Mutating a nanobody against a bacterial dehydratase

The nanobody covers a mixed surface on its target, a putative bacterial pterin-4-alpha-carbinolamine dehydratase: a strand, the acidic loop that follows it, parts of two helices and some neighboring loops. The structures and binding effects described here may be plausible, but all are computed rather than measured.

Target sequence: MATPVVLSNDDIANRLGVNSQWELKDNKLYRRLMFEDFIHAFGFMAQIAMVAEKINHHPEWANVYRTVDIYLTTHDAGGVSEKDFELLAKIEQLIGQP

Starting nanobody: EVQLLESGGGEVQPGGSLRLSCAASGFTISSYYTSWYRQAPGKQREWVSYINPGGRTDYAESVKGRFTISRDNAKNTLYLQMSSLRAEDTAVYYCAKLRETPFVELTEDGVDVWGQGTLVTVKP

Folding the sequences together gives this model.
Amino acid sequence: MATPVVLSNDDIANRLGVNSQWELKDNKLYRRLMFEDFIHAFGFMAQIAMVAEKINHHPEWANVYRTVDIYLTTHDAGGVSEKDFELLAKIEQLIGQP
Amino acid sequence: EVQLLESGGGEVQPGGSLRLSCAASGFTISSYYTSWYRQAPGKQREWVSYINPGGRTDYAESVKGRFTISRDNAKNTLYLQMSSLRAEDTAVYYCAKLRETPFVELTEDGVDVWGQGTLVTVKP
Repeated sequence: MATPVVLSNDDIANRLGVNSQWELKDNKLYRRLMFEDFIHAFGFMAQIAMVAEKINHHPEWANVYRTVDIYLTTHDAGGVSEKDFELLAKIEQLIGQP
Repeated sequence: EVQLLESGGGEVQPGGSLRLSCAASGFTISSYYTSWYRQAPGKQREWVSYINPGGRTDYAESVKGRFTISRDNAKNTLYLQMSSLRAEDTAVYYCAKLRETPFVELTEDGVDVWGQGTLVTVKP
């Protein structure tokens, strides 16, 4: 299987844009989310887990009560790749579709 | 057009109290999550409290026990009763209508409409 290509910091910045709620942190895409309560945080994580399994790309994340911290990176590539942006787009879709 | 207009801000001594009001128009306040946020100088805007359609409330840990969110459905108005105020409560306070999504999100990303803000200054 082909290893995904690591994106440069310039490519990452261009893809995120100036208004993105994601940032580059420790060479990973990072976002903190805060939900109504634990059940809603867990429900969100369960829905993302289903998407992550379908595309075979999984987040590094932690949950404390209503807070979810999400890091996206591609371990095989050693950095942020197109797979991370694919998952990012799915996460954003779940957070707030028009 | 959805609008939110805050009032009631001002200067207060430490340990004092203030009541903020937010008059809502263009939507029924009891049909949505509505919230207060605040932005201290040099800091990011942070969530303070919400009230949901069913009347359930919750608070950021930093204000729990000191602030009370409420609403008057007849006046379509949201309130924040603040007591035991501290210098660190100094901020512009914003009323907000949250987006109607499967997982209501309390950071700024979850806000549909912002009010203009009202300044609360707690003297050192």

Residues are numbered sequentially along each chain, not by an antibody scheme. Each trial mutates the best nanobody so far, called the parent sequence. Most mutations fall in CDR3, its third binding loop, which includes positions 100 to 109.

What does Phe103Leu/Val104Pro/Glu105Leu do? Phe103 nestles among target Phe35, His40, Gly43, Phe44, Gln47 and Leu94, Val104 grazes the acidic loop, and Glu105 lies against target Leu33 while hydrogen bonding to the Met34 backbone. Predicted affinity is far lower. No reliable bound structure emerges, so contacts cannot show which mutation is responsible.

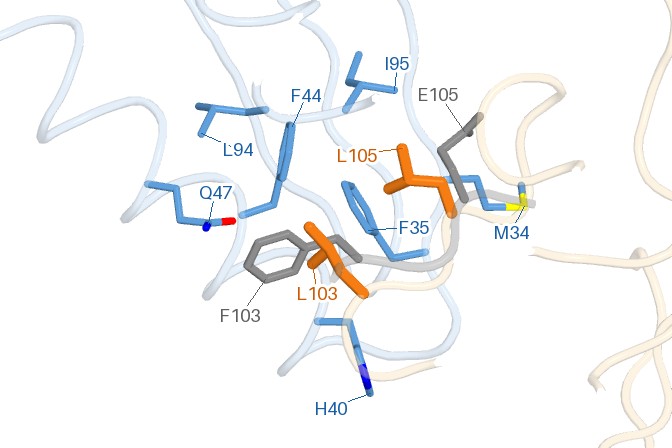
Phe103Leu and Glu105Leu, with old side chains in gray, new ones in orange, and target residues including Phe35, Phe44 and Ile95 in blue. The close-ups each come from a single predicted structure, whose polar contacts are dashed; the text follows the consensus of the predictions, so the two can differ.

What about Val104Gly alone, when the valine only brushes target Met34, Phe35 and Glu36? This too gives much lower predicted affinity, with no dependable placement on the target. Glycine may leave this version of the loop too flexible.

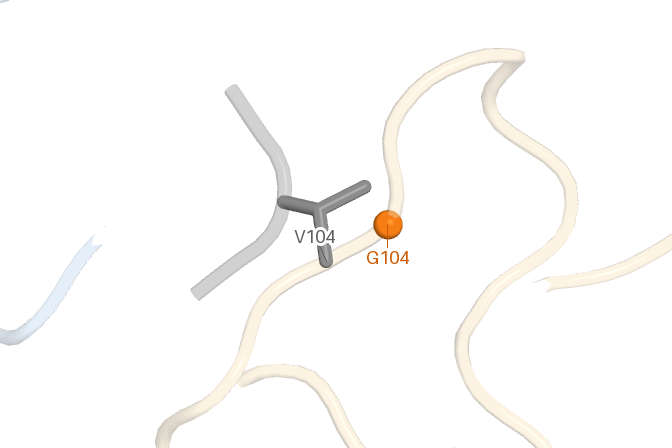
Val104Gly laid onto the parent's pose, with no target residue near enough to draw.

How does Pro102Arg fare, at a position without lasting target contact? Predicted affinity is higher, and the mutation joins the parent sequence. Arg102 forms a backbone-to-backbone hydrogen bond with target Gln97. Proline restricts the chain and lacks an amide hydrogen, so replacing it plausibly allows this pairing.

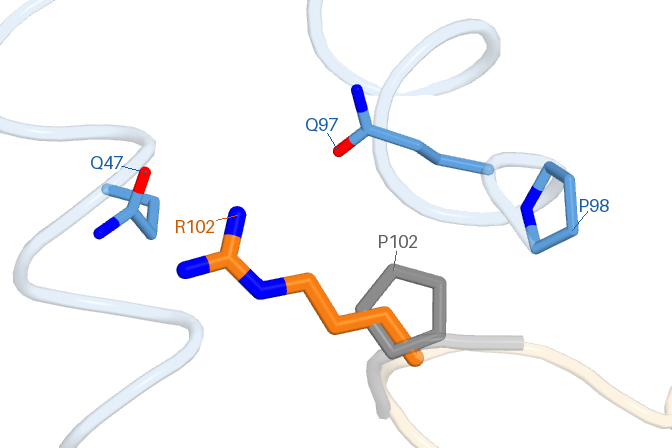
Pro102Arg beside target Gln47, Gln97 and Pro98.

What follows from Thr101Gly/Glu105Leu, where Thr101 rests on target Gly96 and Glu105 meets target Leu33 and Met34? The pair raises predicted affinity and is carried forward. Gly101 skims the target's tail, Leu105 settles against target Leu33, Phe35 and Ile95, and binder Arg56 loses its salt bridge to target Glu36. Leucine probably suits this greasy patch better than a charged group, though its effect is not isolated.

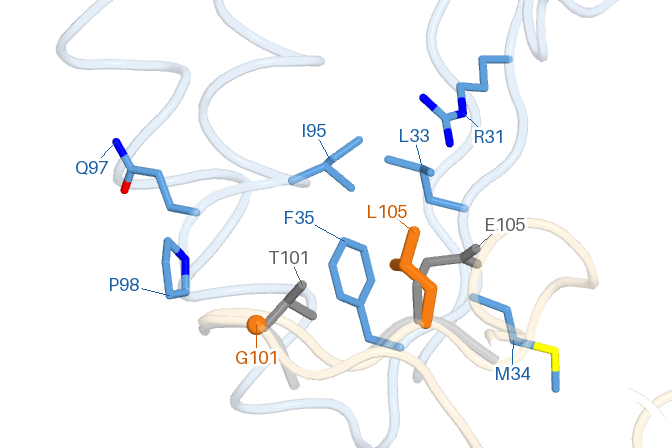
Thr101Gly/Glu105Leu with target residues including Leu33, Phe35, Ile95 and Pro98.

Does Glu100Pro matter, given that the glutamate has no steady partner on the target? Predicted affinity is about the same, and the parent sequence stays. Proline finds no partner either, and binder Leu106 loses contact with target Arg66 at little apparent cost.

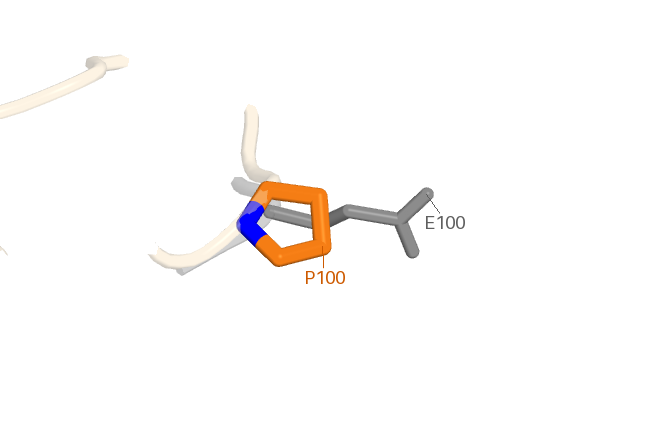
Glu100Pro, with no target residue close enough to show.

What if the mutations are paired as Glu100Pro/Val104Gly, replacing the free glutamate and the valine beside the target's acidic loop? The result is far lower predicted affinity. Pro100 grazes target Pro98, and Gly104 gains a backbone hydrogen bond with target Glu36. However, binder Tyr50, Arg102 and Phe103 lose their respective links to the target's Glu36 backbone, Gln97 and His40, suggesting that the loop sits differently.

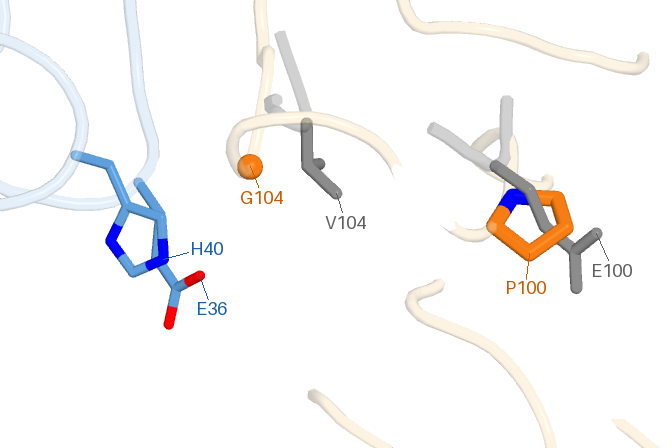
Glu100Pro/Val104Gly near target Glu36 and His40.

How does Val104Gly alone, removing that lightly touching valine, behave in the current parent sequence? Predicted affinity is again much lower. The same bond to target Glu36 appears and the same neighboring contacts vanish, so the damage does not require Pro100.

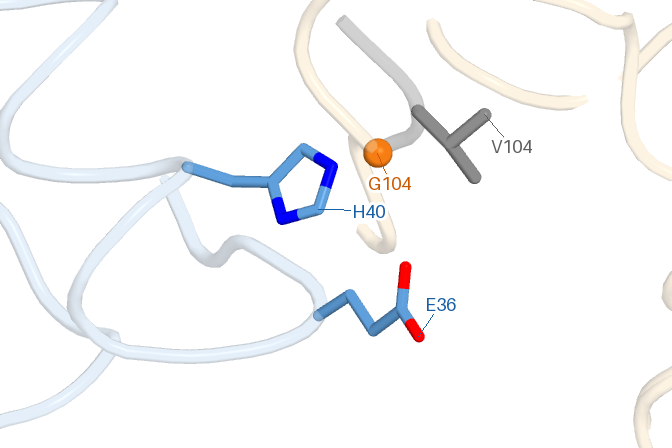
Val104Gly near target Glu36 and His40.

And Glu100Pro/Gly101Thr/Val104Gly, which also restores threonine where glycine skims target Gln97 and Pro98? Predicted affinity is higher, and all three mutations enter the parent sequence. Gly104 bonds to the target's Glu36 backbone while Tyr50, Arg102 and Phe103 keep their holds. Pro100 and Thr101 lightly touch the target's tail, and binder Thr107 gains a hydrogen bond to target Arg31.

Only Thr101 separates this design from the Glu100Pro/Val104Gly variant, so glycines at both 101 and 104 may loosen the loop too much. Yet Val104Gly also fares badly in the starting nanobody, which has Thr101. It therefore seems to need support from Pro100, Arg102 or Leu105 as well.

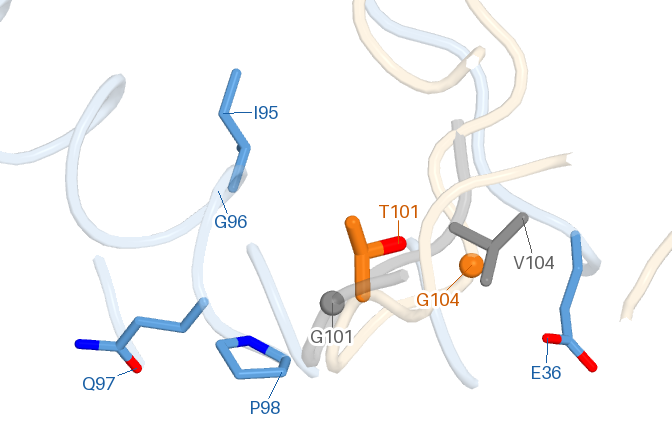
Gly101Thr and Val104Gly with target Glu36 and Ile95 through Pro98.

What does Arg102Gly change, now that the arginine holds target Gln97 through both backbone and side chain? It makes predicted affinity far lower. Gly102 merely brushes target His40, while binder Phe103 loses target His40 and Leu94. Residue 102 may help position its aromatic neighbor.

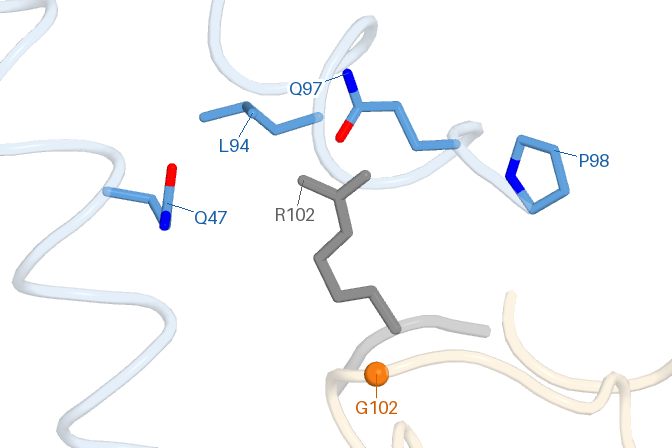
Arg102Gly with target Gln47, Leu94, Gln97 and Pro98.

What happens with Thr101Arg/Phe103Leu, replacing a light contact on the target's tail and the ring between its helices? Predicted affinity drops sharply. Arg101 forms a salt bridge with target Glu36, Leu103 reaches only target Phe44 and Ile95, and binder Tyr50 and Arg56 lose contacts with the acidic loop. Leucine probably fills the pocket poorly, and Arg101 may compete with Tyr50.

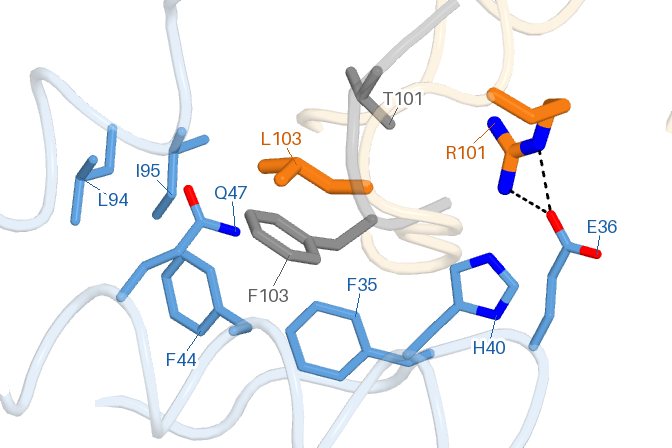
Thr101Arg/Phe103Leu among target residues including Glu36, Phe44 and Ile95.

Where does Pro100Ser/Arg102Thr lead, when Pro100 grazes the target's tail and Arg102 bonds to it? It leads to much lower predicted affinity. Ser100 stays near target Pro98, but Thr102 leaves target Gln97 for glancing contacts with Glu36 and His40. Losing that anchor is a likely cause, although serine may contribute.

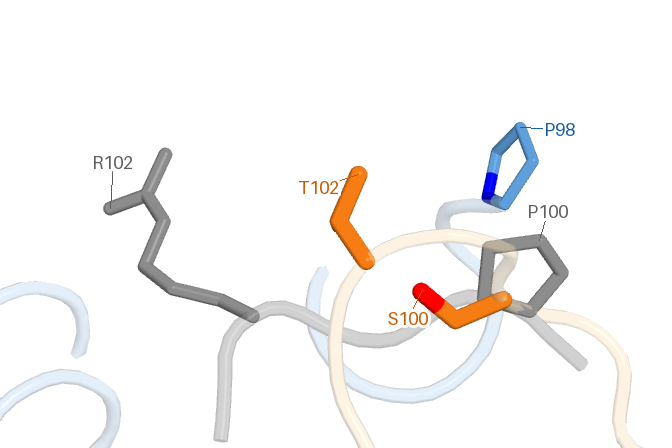
Pro100Ser/Arg102Thr near target Pro98, with the parent laid onto the new pose.

How about Phe103Leu/Gly104Pro, altering the pocket-filling ring and the glycine bonded to target Glu36? Predicted affinity ends up far below the parent's. Leu103 retains only target Phe35, His40 and Phe44, and Pro104, having no amide hydrogen, lacks the backbone bond. Either loss could matter.

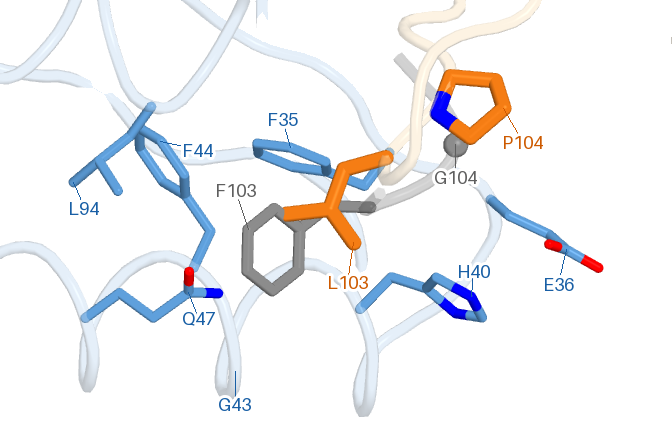
Phe103Leu/Gly104Pro with target residues including Phe35, Glu36, His40 and Phe44.

What comes of Tyr50Phe/Phe103Gln, which removes a CDR2 hydroxyl bonded to the target's Glu36 backbone and replaces the ring in the pocket? Much lower affinity is predicted. Phe50 still touches target Glu36, without the bond. Gln103 meets target Phe44 and bonds to the Leu94 backbone, while binder Arg102 loses its bonds to target Gln97. A polar amide seems ill suited to this largely hydrophobic pocket, but the two effects cannot be separated.

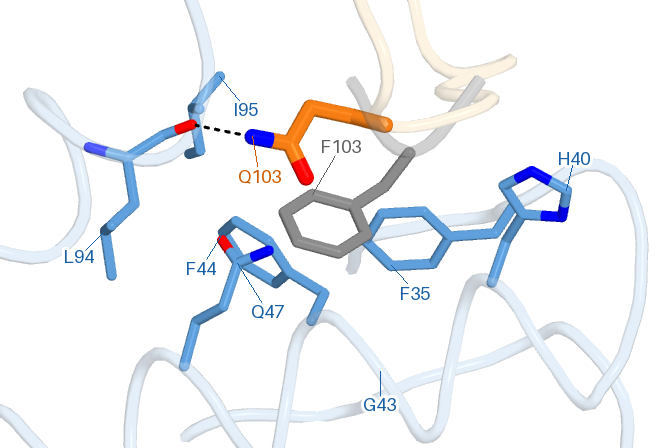
Phe103Gln among target residues including Phe35, Phe44 and Leu94.

What is the effect of Tyr33Val/Arg102Tyr/Leu105Ile? Tyr33, in CDR1, hydrogen bonds to target Glu36, Arg102 holds target Gln97, and Leu105 leans on target Phe35 and Ile95. Predicted affinity falls a long way. Ile105 keeps leucine's partners and Tyr102 keeps the backbone pairing, but the side-chain hydrogen bonds from positions 33 and 102 disappear, which may explain the loss.

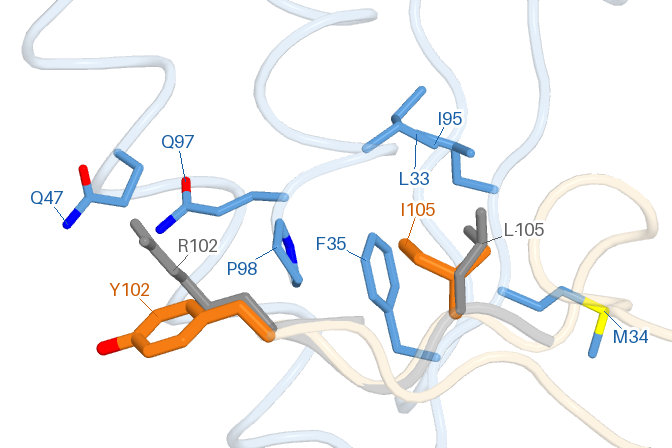
Arg102Tyr and Leu105Ile with target residues including Phe35, Ile95 and Gln97.

How does the design respond to Thr101Arg/Arg102Leu/Leu106Phe? The first two positions face the target's tail, while Leu106 pairs backbones with target Met34 and covers Met34 through Glu36. Predicted affinity is far lower. The modelled complex is too uncertain for contacts to explain why.

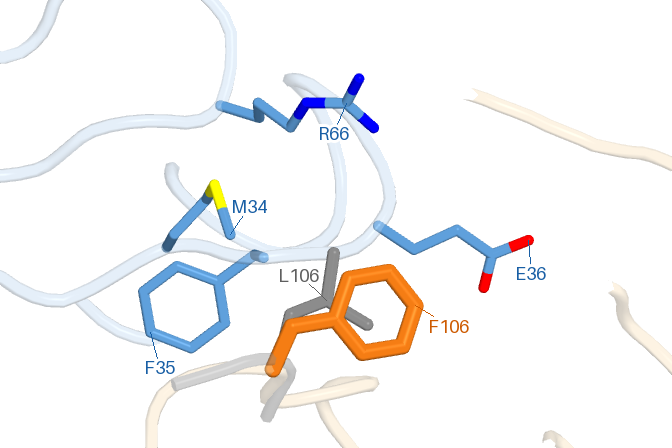
Leu106Phe with target Met34, Phe35, Glu36 and Arg66.

What does Thr101Arg/Arg102Leu/Phe103Leu do to the stretch touching the target's tail and pocket? It leaves predicted affinity much lower. Arg101 pairs with target Glu36, Leu102 rests on target Pro98, and Leu103 touches target Phe44 and Ile95. Binder Tyr50, Arg56 and Asp58 all lose polar contacts, suggesting that the disturbance spreads to CDR2.

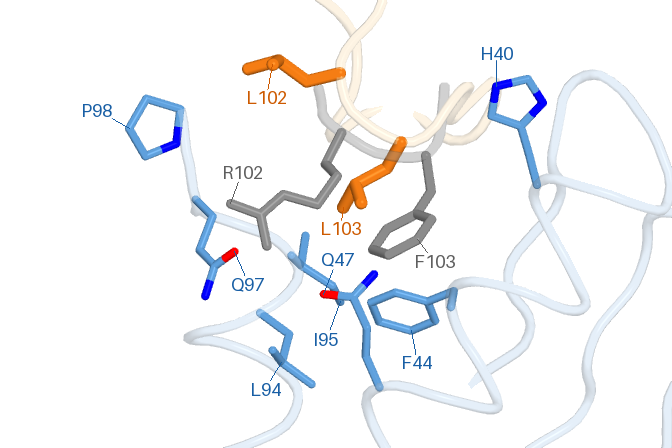
Arg102Leu and Phe103Leu with target residues including Phe44, Ile95 and Pro98.

The best design overall carries Glu100Pro/Pro102Arg/Val104Gly/Glu105Leu. Its interface is modelled with confidence, and its predicted affinity is far higher than the starting nanobody's.

Final sequence: EVQLLESGGGEVQPGGSLRLSCAASGFTISSYYTSWYRQAPGKQREWVSYINPGGRTDYAESVKGRFTISRDNAKNTLYLQMSSLRAEDTAVYYCAKLRPTRFGLLTEDGVDVWGQGTLVTVKP

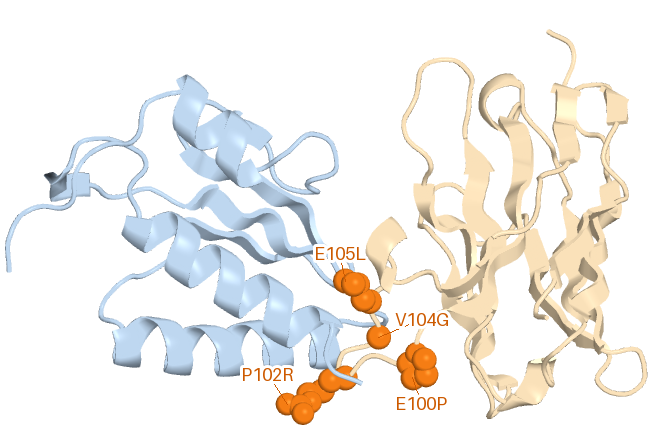
The final complex, with the target in pale blue, the binder in pale orange, and side chains that differ from the start as orange spheres.

What, then, does this target want from a binder? The predictions favor phenylalanine at 103 to fill the pocket between the helices, arginine at 102 to hold target Gln97, and leucines at 105 and 106 against the hydrophobic surface around target Phe35. Around that core they favor keeping the polar partners: binder Tyr33 and Tyr50 for target Glu36, and binder Arg56, Asp58 and Asp109 opposite target Asp37, Arg66 and Arg31, although these charged binder positions are never varied.

Glycine at 104 is favored only in a loop that also has Pro100, Thr101, Arg102 and Leu105. The predictions argue against glycine at 102, against glycines at both 101 and 104 and, on the evidence of combined mutations, against arginine at 101 or a smaller or polar side chain at 103.